The target is an anti-sigma factor from Actinomycetes, possibly a single domain of it.

Target sequence: MLILLAACGGDDPGTTTTAPGEATQKYPDVIDVTVTEEPGGTYRFDVTISSPYDTPERYADAWRVITPDGEQLGIRELLHDHAAEQPFTRSLGGVEIPDGVSTVVVEGRDLVNGWGGATVEVEVSS

Starting antibody Fv, numbered sequentially along its heavy (H:) and light (L:) chains: VH: EVQLLESGGGLVQPGGSLRLSCAASGFTFDDYVMNWVRQAPGKGLEWVSSINVGSGSTYYADSVKGRFTISRDNSKNTLYLQMNSLRAEDTAVYYCAGLSDKSLMEVWGQGTTVTVSS VL: DIQMTQSPSSLSASVGDRVTITCRSSQRVYYFLNWYQQKPGKAPKLLIFVTYQLQSGVPSRFRGSGSETDFTLTISGLQPEDSATYYCQQFSPRSSTFGGGTKVEIK

Computed backbone of the complex, before any changes:
Amino acid sequence: MLILLAACGGDDPGTTTTAPGEATQKYPDVIDVTVTEEPGGTYRFDVTISSPYDTPERYADAWRVITPDGEQLGIRELLHDHAAEQPFTRSLGGVEIPDGVSTVVVEGRDLVNGWGGATVEVEVSS
Amino acid sequence: EVQLLESGGGLVQPGGSLRLSCAASGFTFDDYVMNWVRQAPGKGLEWVSSINVGSGSTYYADSVKGRFTISRDNSKNTLYLQMNSLRAEDTAVYYCAGLSDKSLMEVWGQGTTVTVSS
Amino acid sequence: DIQMTQSPSSLSASVGDRVTITCRSSQRVYYFLNWYQQKPGKAPKLLIFVTYQLQSGVPSRFRGSGSETDFTLTISGLQPEDSATYYCQQFSPRSSTFGGGTKVEIK
Repeated sequence: MLILLAACGGDDPGTTTTAPGEATQKYPDVIDVTVTEEPGGTYRFDVTISSPYDTPERYADAWRVITPDGEQLGIRELLHDHAAEQPFTRSLGGVEIPDGVSTVVVEGRDLVNGWGGATVEVEVSS
Repeated sequence: EVQLLESGGGLVQPGGSLRLSCAASGFTFDDYVMNWVRQAPGKGLEWVSSINVGSGSTYYADSVKGRFTISRDNSKNTLYLQMNSLRAEDTAVYYCAGLSDKSLMEVWGQGTTVTVSS
Repeated sequence: DIQMTQSPSSLSASVGDRVTITCRSSQRVYYFLNWYQQKPGKAPKLLIFVTYQLQSGVPSRFRGSGSETDFTLTISGLQPEDSATYYCQQFSPRSSTFGGGTKVEIK
């Protein structure tokens, strides 16, 4: 549920009638993840991002797959804003998941504000 | 089928101007971040400029900022580079290149040669 | 601007050798770190994007690694067709920078 903190509207100095929450969202939210095992034992991640605040000047510019301890297993760079494609899904294949890792976390990055927002934890079964 | 084709290169004197074009075919041009990359004779690759999807933000290498202007016409599937106040060090093969955010597929043209010589 | 220092500038190796090319950034790389192959008279060909991901159709003997400021392209089991110049590239939303290139010759 991404309605969190509509009351956060007020962070922007103000000339706008923009709805609360959307204008003040600092980070993209990861809202869905599908993991598929590939031939050879790597994994493909299909990740859906919600960043309705996107503009050409500030947008979701990456997502990544990390272990619970914060080790980065893969990163998917995003080349531009997706203001016209919200929410949107992008893929990263060839992700190697170390033996003994059964859970990974997917996290988004904002071009200006860095890593943050809602994450998704995914079980990876062998 | 996927192609980028540059044109508009030639011989020009220092201080002159040229406009390069890059015609795209076989892919959805609008979805590609477009770039100009140049290579002086016997030298390495140098990024020149980029323009984001749609008619988005433009960026320039310091060496060309203020003299070169990148633009795109999505209705004609064409990328442009307007080059003004040309200098001898601008002599190079100029490539256009595109990168898809969706597939991360990259496409390159074959290049067009610009020679700036007095 | 970010500078990319690539080494060596050239090397000569035999078929079957393991070859290592390094690329060092003057600043931490947060975005794409790519590797390209270029043969004389041809446009560059993308080999590896995002540090380690092989482009479709690229032989598995090519491997990218590294993080932050130090990156490596490794060719395990060098083949005659690998004779080329190799470039690293850093990409960000505001700029892109190529390394100076490494010419690989077959003995």

All structures and outcomes here are computed predictions, with no experimental measurement behind them.

The first design puts tryptophan in place of both H:Ser100 and H:Leu104, and histidine in place of L:Phe32. It seems, from the prediction, to bind less strongly than its parent, the starting antibody. In the parent, H:Ser100 in CDR-H3 grazes the target's Leu79, H:Leu104 rests against Arg76, and L:Phe32 in CDR-L1 lies on Glu77 and Leu79. The variant finds no reliable pose. Two bulky indoles may crowd CDR-H3, and histidine is a more polar partner for leucine, but these effects cannot be separated. The parent stays.

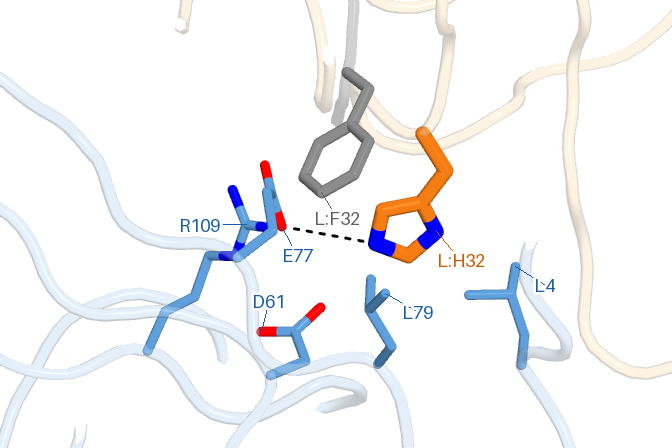
Histidine in place of L:Phe32 near the target's Asp61, Glu77 and Leu79, with the old side chain gray, the new one orange and target residues blue. These views use one predicted model apiece and draw its polar contacts as dashes; only those that persist from model to model count as bonds in the text.

The next design has leucine in place of L:Phe91 in CDR-L3. With the parent as the baseline, predicted affinity stays about level. The phenylalanine only brushes the target's Leu79, and the leucine makes no lasting contact, so little seems to be at stake here, although the antibody adopts a different pose. The substitution is not kept.

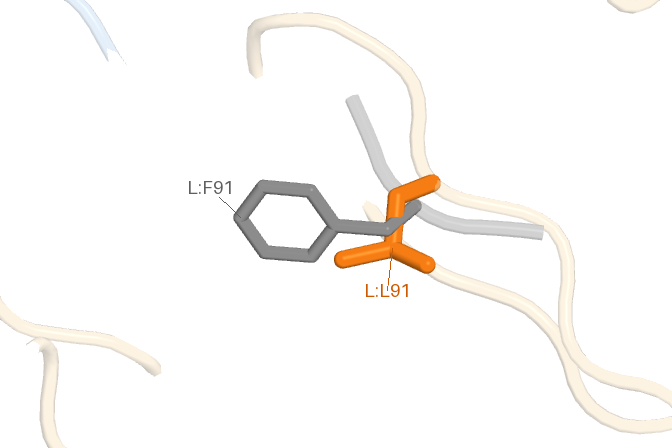
Leucine in place of L:Phe91, with the parent laid onto the new pose and no target residue near enough to draw.

Phenylalanine in place of H:Asp101, in CDR-H3, comes next. On this prediction, it would make binding far weaker. The aspartate forms a salt bridge with the target's Arg90, hydrogen bonds to His82 and the Leu79 backbone, and packs against Leu79 and His80, while its own backbone bonds to Arg76. With phenylalanine, no convincing complex forms. A large, uncharged ring cannot reproduce the carboxylate's bonds, which probably anchor the loop. The aspartate stays.

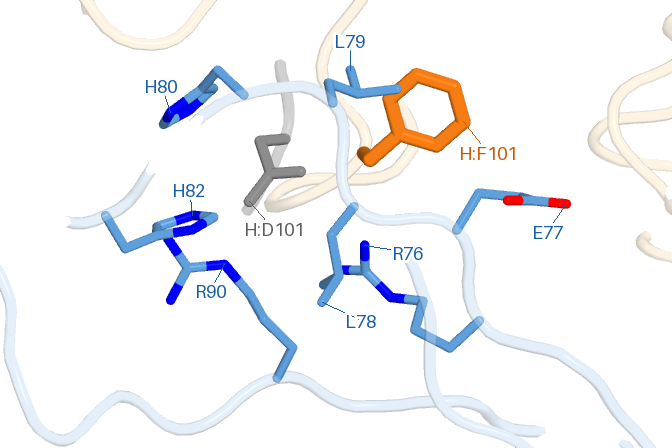
Phenylalanine in place of H:Asp101, laid onto the parent's pose among the target's Arg76, Leu79, His80, His82 and Arg90.

The following design has threonine in place of L:Tyr52 in CDR-L2. It appears to bind about as strongly as the parent in the model. The tyrosine skims the target's Leu73, Gly74, Ile75 and Leu92. The shorter threonine has no steady partner, and the pose shifts. Such glancing contacts apparently contribute little, and the parent is retained.

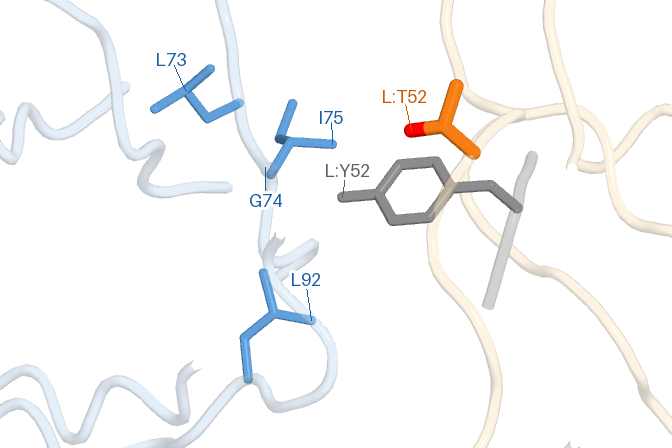
Threonine in place of L:Tyr52, beside the target's Leu73, Gly74, Ile75 and Leu92.

Another design combines tyrosine in place of H:Leu104, phenylalanine in place of L:Tyr31 and lysine in place of L:Gln53. Relative to the parent, these raise predicted affinity. Where the leucine simply leaned on the target's Arg76, H:Tyr104 packs against Arg76 and Leu79 and hydrogen bonds to Arg76 and the Glu77 backbone. L:Gln53 only grazed Ile75, Leu92 and Gly93, whereas the lysine bonds to the Ile75 backbone and forms a salt bridge with Glu77.

As the pose shifts, the ring at L:31 moves from Glu77 to Tyr59 and Leu111. H:Val33 also gains contact with His80, H:Asn52 with Asp81, and H:Tyr59 with Pro56. Better polar pairing along the target strand from Ile75 to Glu77 is a plausible explanation, though no single substitution can take the credit. This design becomes the parent.

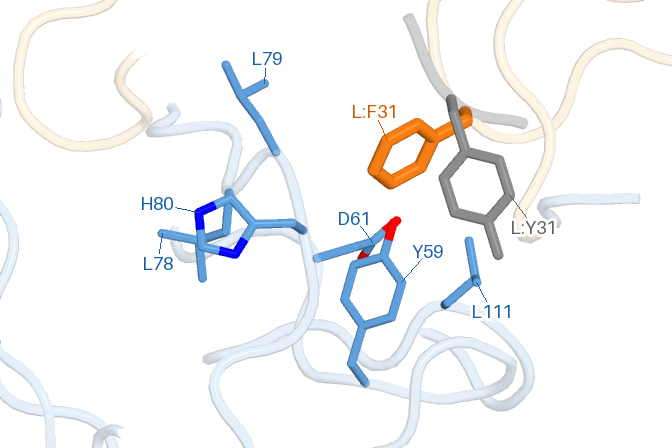
Phenylalanine in place of L:Tyr31 near the target's Tyr59, Asp61 and Leu111, with the parent laid onto the new pose.

Next come tyrosine in place of H:Ser57, in CDR-H2, and isoleucine in place of L:Arg94, in CDR-L3. The pair is predicted to make binding stronger. The serine hardly reached the target's Pro56, and the arginine formed a salt bridge with Glu57. Both new side chains pack on Pro56, as does L:Pro93. Meanwhile, L:Phe91 settles against Leu79, and L:Phe31 trades Tyr59 for Glu77. Covering the proline's nonpolar ring may be worth more than the lost charge pair. Both substitutions are carried forward.

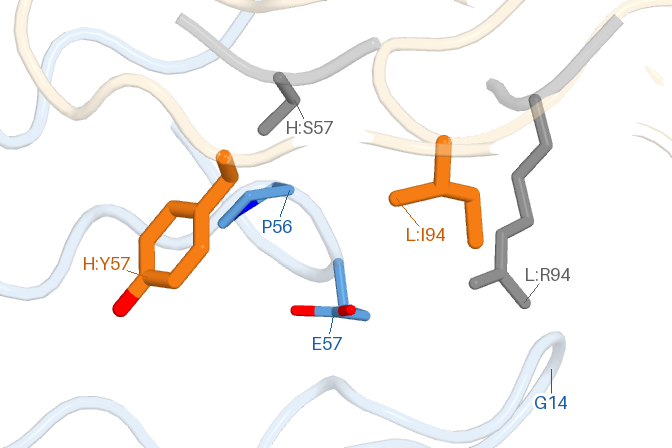
Isoleucine in place of L:Arg94 and tyrosine in place of H:Ser57, near the target's Pro56 and Glu57.

A further design has tyrosine in place of H:Gly54, in CDR-H2, and glutamine in place of H:Ser100. It seems to bind far less strongly than the parent, as modelled. The glycine and serine only brush the target's Ala84 and Leu79, respectively, and the variant has no dependable pose. Light contact does not guarantee spare room, and either larger side chain could be hard to fit. Neither is kept.

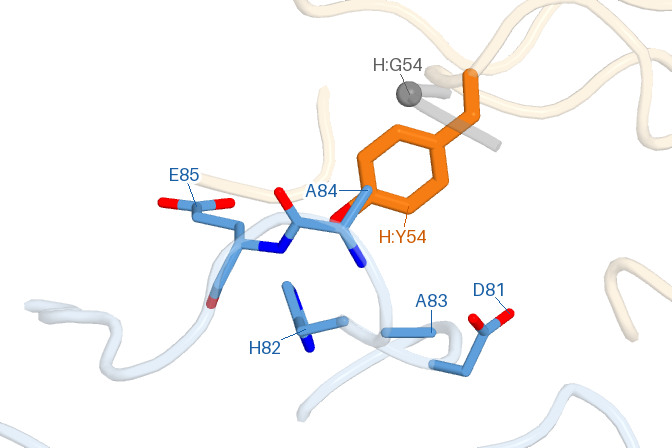
Tyrosine in place of H:Gly54, laid onto the parent's pose beside the target loop from Asp81 to Glu85.

Phenylalanine in place of H:Glu106, in CDR-H3, is then tried alone. Against the parent's baseline, it raises predicted affinity. The glutamate has no steady target contact, while the new ring packs on the target's Leu79. The likely benefit is that a hydrophobic side chain helps bury the leucine, a job for which a carboxylate is poorly suited. This design becomes the parent.

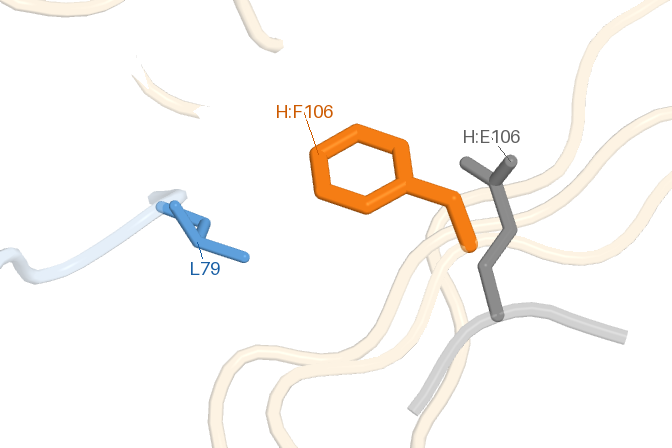
Phenylalanine in place of H:Glu106, next to the target's Leu79.

The next design carries asparagine in place of H:Tyr59, lysine in place of H:Tyr104 and tyrosine in place of L:Ser96. On this prediction, binding would be much weaker. In the parent, H:Tyr59 packs on the target's Pro56 and bonds to Glu57. H:Tyr104 lies against Arg76, Glu77 and Leu79 and bonds to Glu77, while L:Ser96 has no regular partner. The variant yields no trustworthy pose. Lysine removes a well-connected ring and could bring positive charge close to Arg76, making it a suspect, though the other substitutions may contribute. The parent stays.

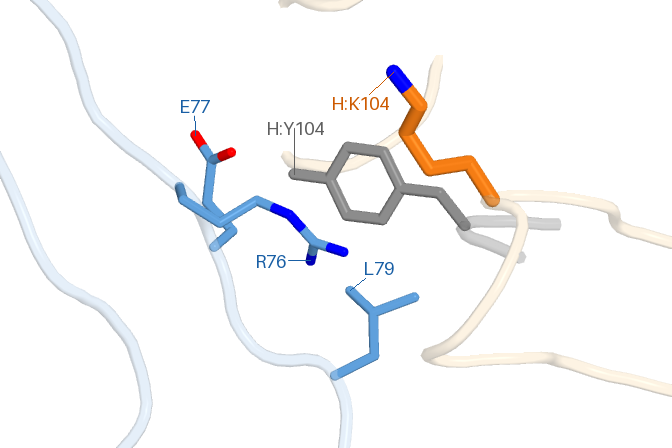
Lysine in place of H:Tyr104, laid onto the parent's pose by the target's Arg76, Glu77 and Leu79.

Methionine in place of H:Tyr59 is now paired with leucine in place of L:Phe91. The modelled variant seems to bind about as strongly as the parent. Neither new residue holds a steady contact, so the tyrosine's interactions with the target's Pro56 and Glu57 disappear, along with the phenylalanine's packing on Leu79. H:Tyr57 picks up a hydrogen bond to Glu57, perhaps compensating. Both original rings look dispensable, but the parent is kept.

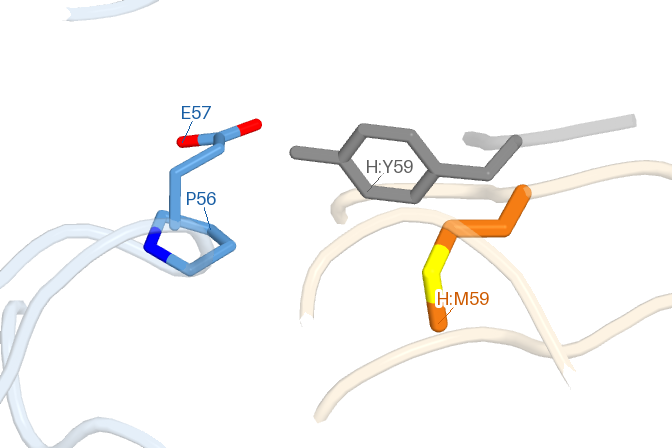
Methionine in place of H:Tyr59, near the target's Pro56 and Glu57.

Another design has arginine in place of L:Gln27 and methionine in place of both L:Tyr30 and L:Ile94. Compared with the parent, it sharply lowers predicted affinity. Neither side chain at L:27 engages the target. L:Tyr30 packs on the target's Leu111 and bonds to its backbone, and methionine does neither. At L:94, packing on Pro56 and Glu57 fades to a light touch, and L:Tyr52 also loses a hydrogen bond to Glu77. The flexible methionines may hold these surfaces less well than the stiffer residues they replace. All three substitutions are dropped.

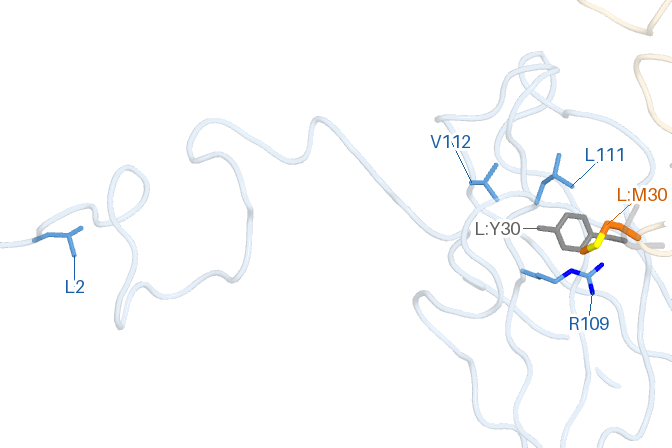
Methionine in place of L:Tyr30, near the target's Arg109, Leu111 and Val112.

The following design has phenylalanine in place of H:Tyr59 and alanine in place of H:Asp101. It is expected to make binding far weaker. The aspartate, which now forms salt bridges with both Arg76 and Arg90 of the target, gives way to an alanine with no stable contacts. The pose changes, and H:Phe59 merely grazes Leu2, having left Pro56 and Glu57. Since H:59 tolerated methionine and replacing H:Asp101 alone was damaging, the missing carboxylate is the likelier cause. The parent stands.

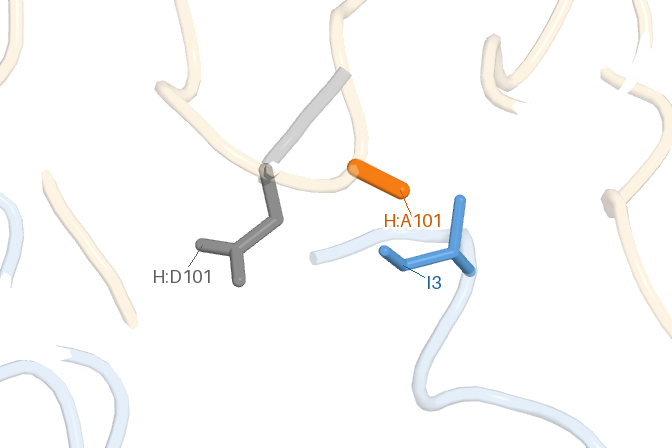
Alanine in place of H:Asp101 near the target's Ile3, with the parent laid onto the new pose.

Proline in place of H:Gly54 is next combined with tyrosine in place of L:Phe32. In the prediction, this design appears to bind more strongly than the parent. Where glycine just reached the target's Ala84, proline packs on Ala84 and Glu85, and its compact ring may fit where tyrosine would not. L:Phe32 lay on Asp61 and Leu79. L:Tyr32 keeps Leu79, packs on Tyr59, and hydrogen bonds to Tyr59 and the Leu78 backbone. Unlike the histidine tried earlier, it retains the benzene ring while adding a polar tip.

L:Phe31 gains contact with Asp61, and L:Tyr52 packs on Glu77. In exchange, H:Val33 and H:Val53 leave His80, and H:Asn52 loses its bond to Asp81. The two substitutions share the credit and enter the new parent together.

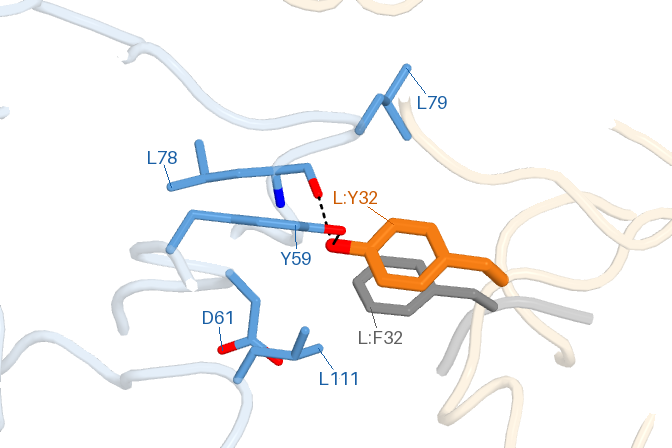
Tyrosine in place of L:Phe32, among the target's Tyr59, Asp61, Leu78 and Leu79.

A further design puts glutamate in place of H:Ser100 and serine in place of L:Tyr30. Taking the parent as the baseline, predicted affinity falls steeply. H:Ser100 only grazes the target's Leu79, L:Tyr30 packs on Leu111, and the variant settles into no clear pose. A charge beside one leucine and the loss of a ring against the other could each do harm. The parent is retained.

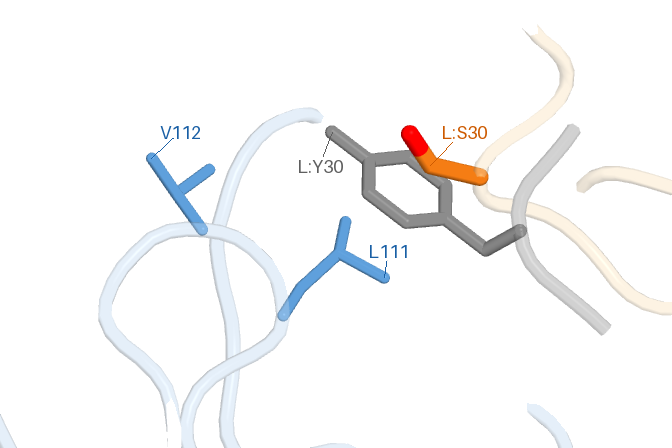
Serine in place of L:Tyr30, laid onto the parent's pose near the target's Leu111 and Val112.

The best design overall is the one that introduced H:Pro54 and L:Tyr32. It also inherits H:Tyr57, H:Tyr104, H:Phe106, L:Phe31, L:Lys53 and L:Ile94. It has a confidently modelled interface and is predicted to bind far more strongly than the starting antibody.

Its sequence: VH: EVQLLESGGGLVQPGGSLRLSCAASGFTFDDYVMNWVRQAPGKGLEWVSSINVPSGYTYYADSVKGRFTISRDNSKNTLYLQMNSLRAEDTAVYYCAGLSDKSYMFVWGQGTTVTVSS VL: DIQMTQSPSSLSASVGDRVTITCRSSQRVYFYLNWYQQKPGKAPKLLIFVTYKLQSGVPSRFRGSGSETDFTLTISGLQPEDSATYYCQQFSPISSTFGGGTKVEIK

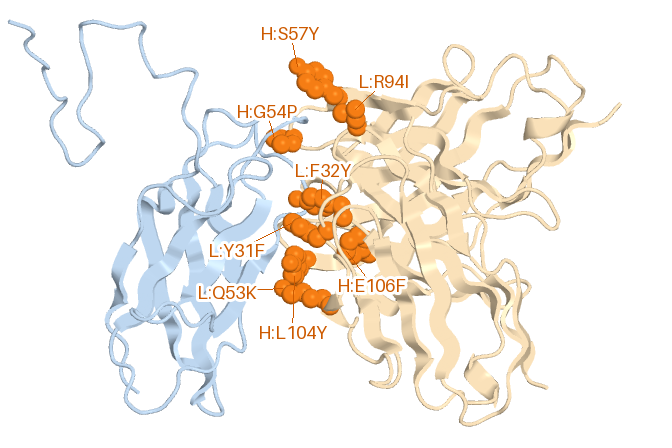
The whole final complex, with the target pale blue, the antibody pale orange and side chains that differ from the start as orange spheres.

The predictions favor a binder centered on the target's Ile75 to His82. They favor aspartate at H:101, pairing with Arg76 and Arg90, and hydrophobic cover for Leu79 from H:Leu99 and H:Phe106. These two points are supported by single substitutions at H:101 and H:106. Combined substitutions point to tyrosines at H:104 and L:32, which both pack and hydrogen bond, and lysine at L:53 opposite Glu77. At the edges, the models favor tyrosine at L:30 against Leu111 and compact proline at H:54 against Ala84 and Glu85. Nonpolar cover for Pro56 also looks useful, although L:Pro93 supplies it in the final model and the roles of H:Tyr57 and L:Ile94 are less clear.

Above all, the predictions argue against removing the H:101 carboxylate. Enlarging H:Ser100, replacing L:Tyr30, and putting tryptophan or lysine at H:104 also look unfavorable, though each was tried only alongside other substitutions.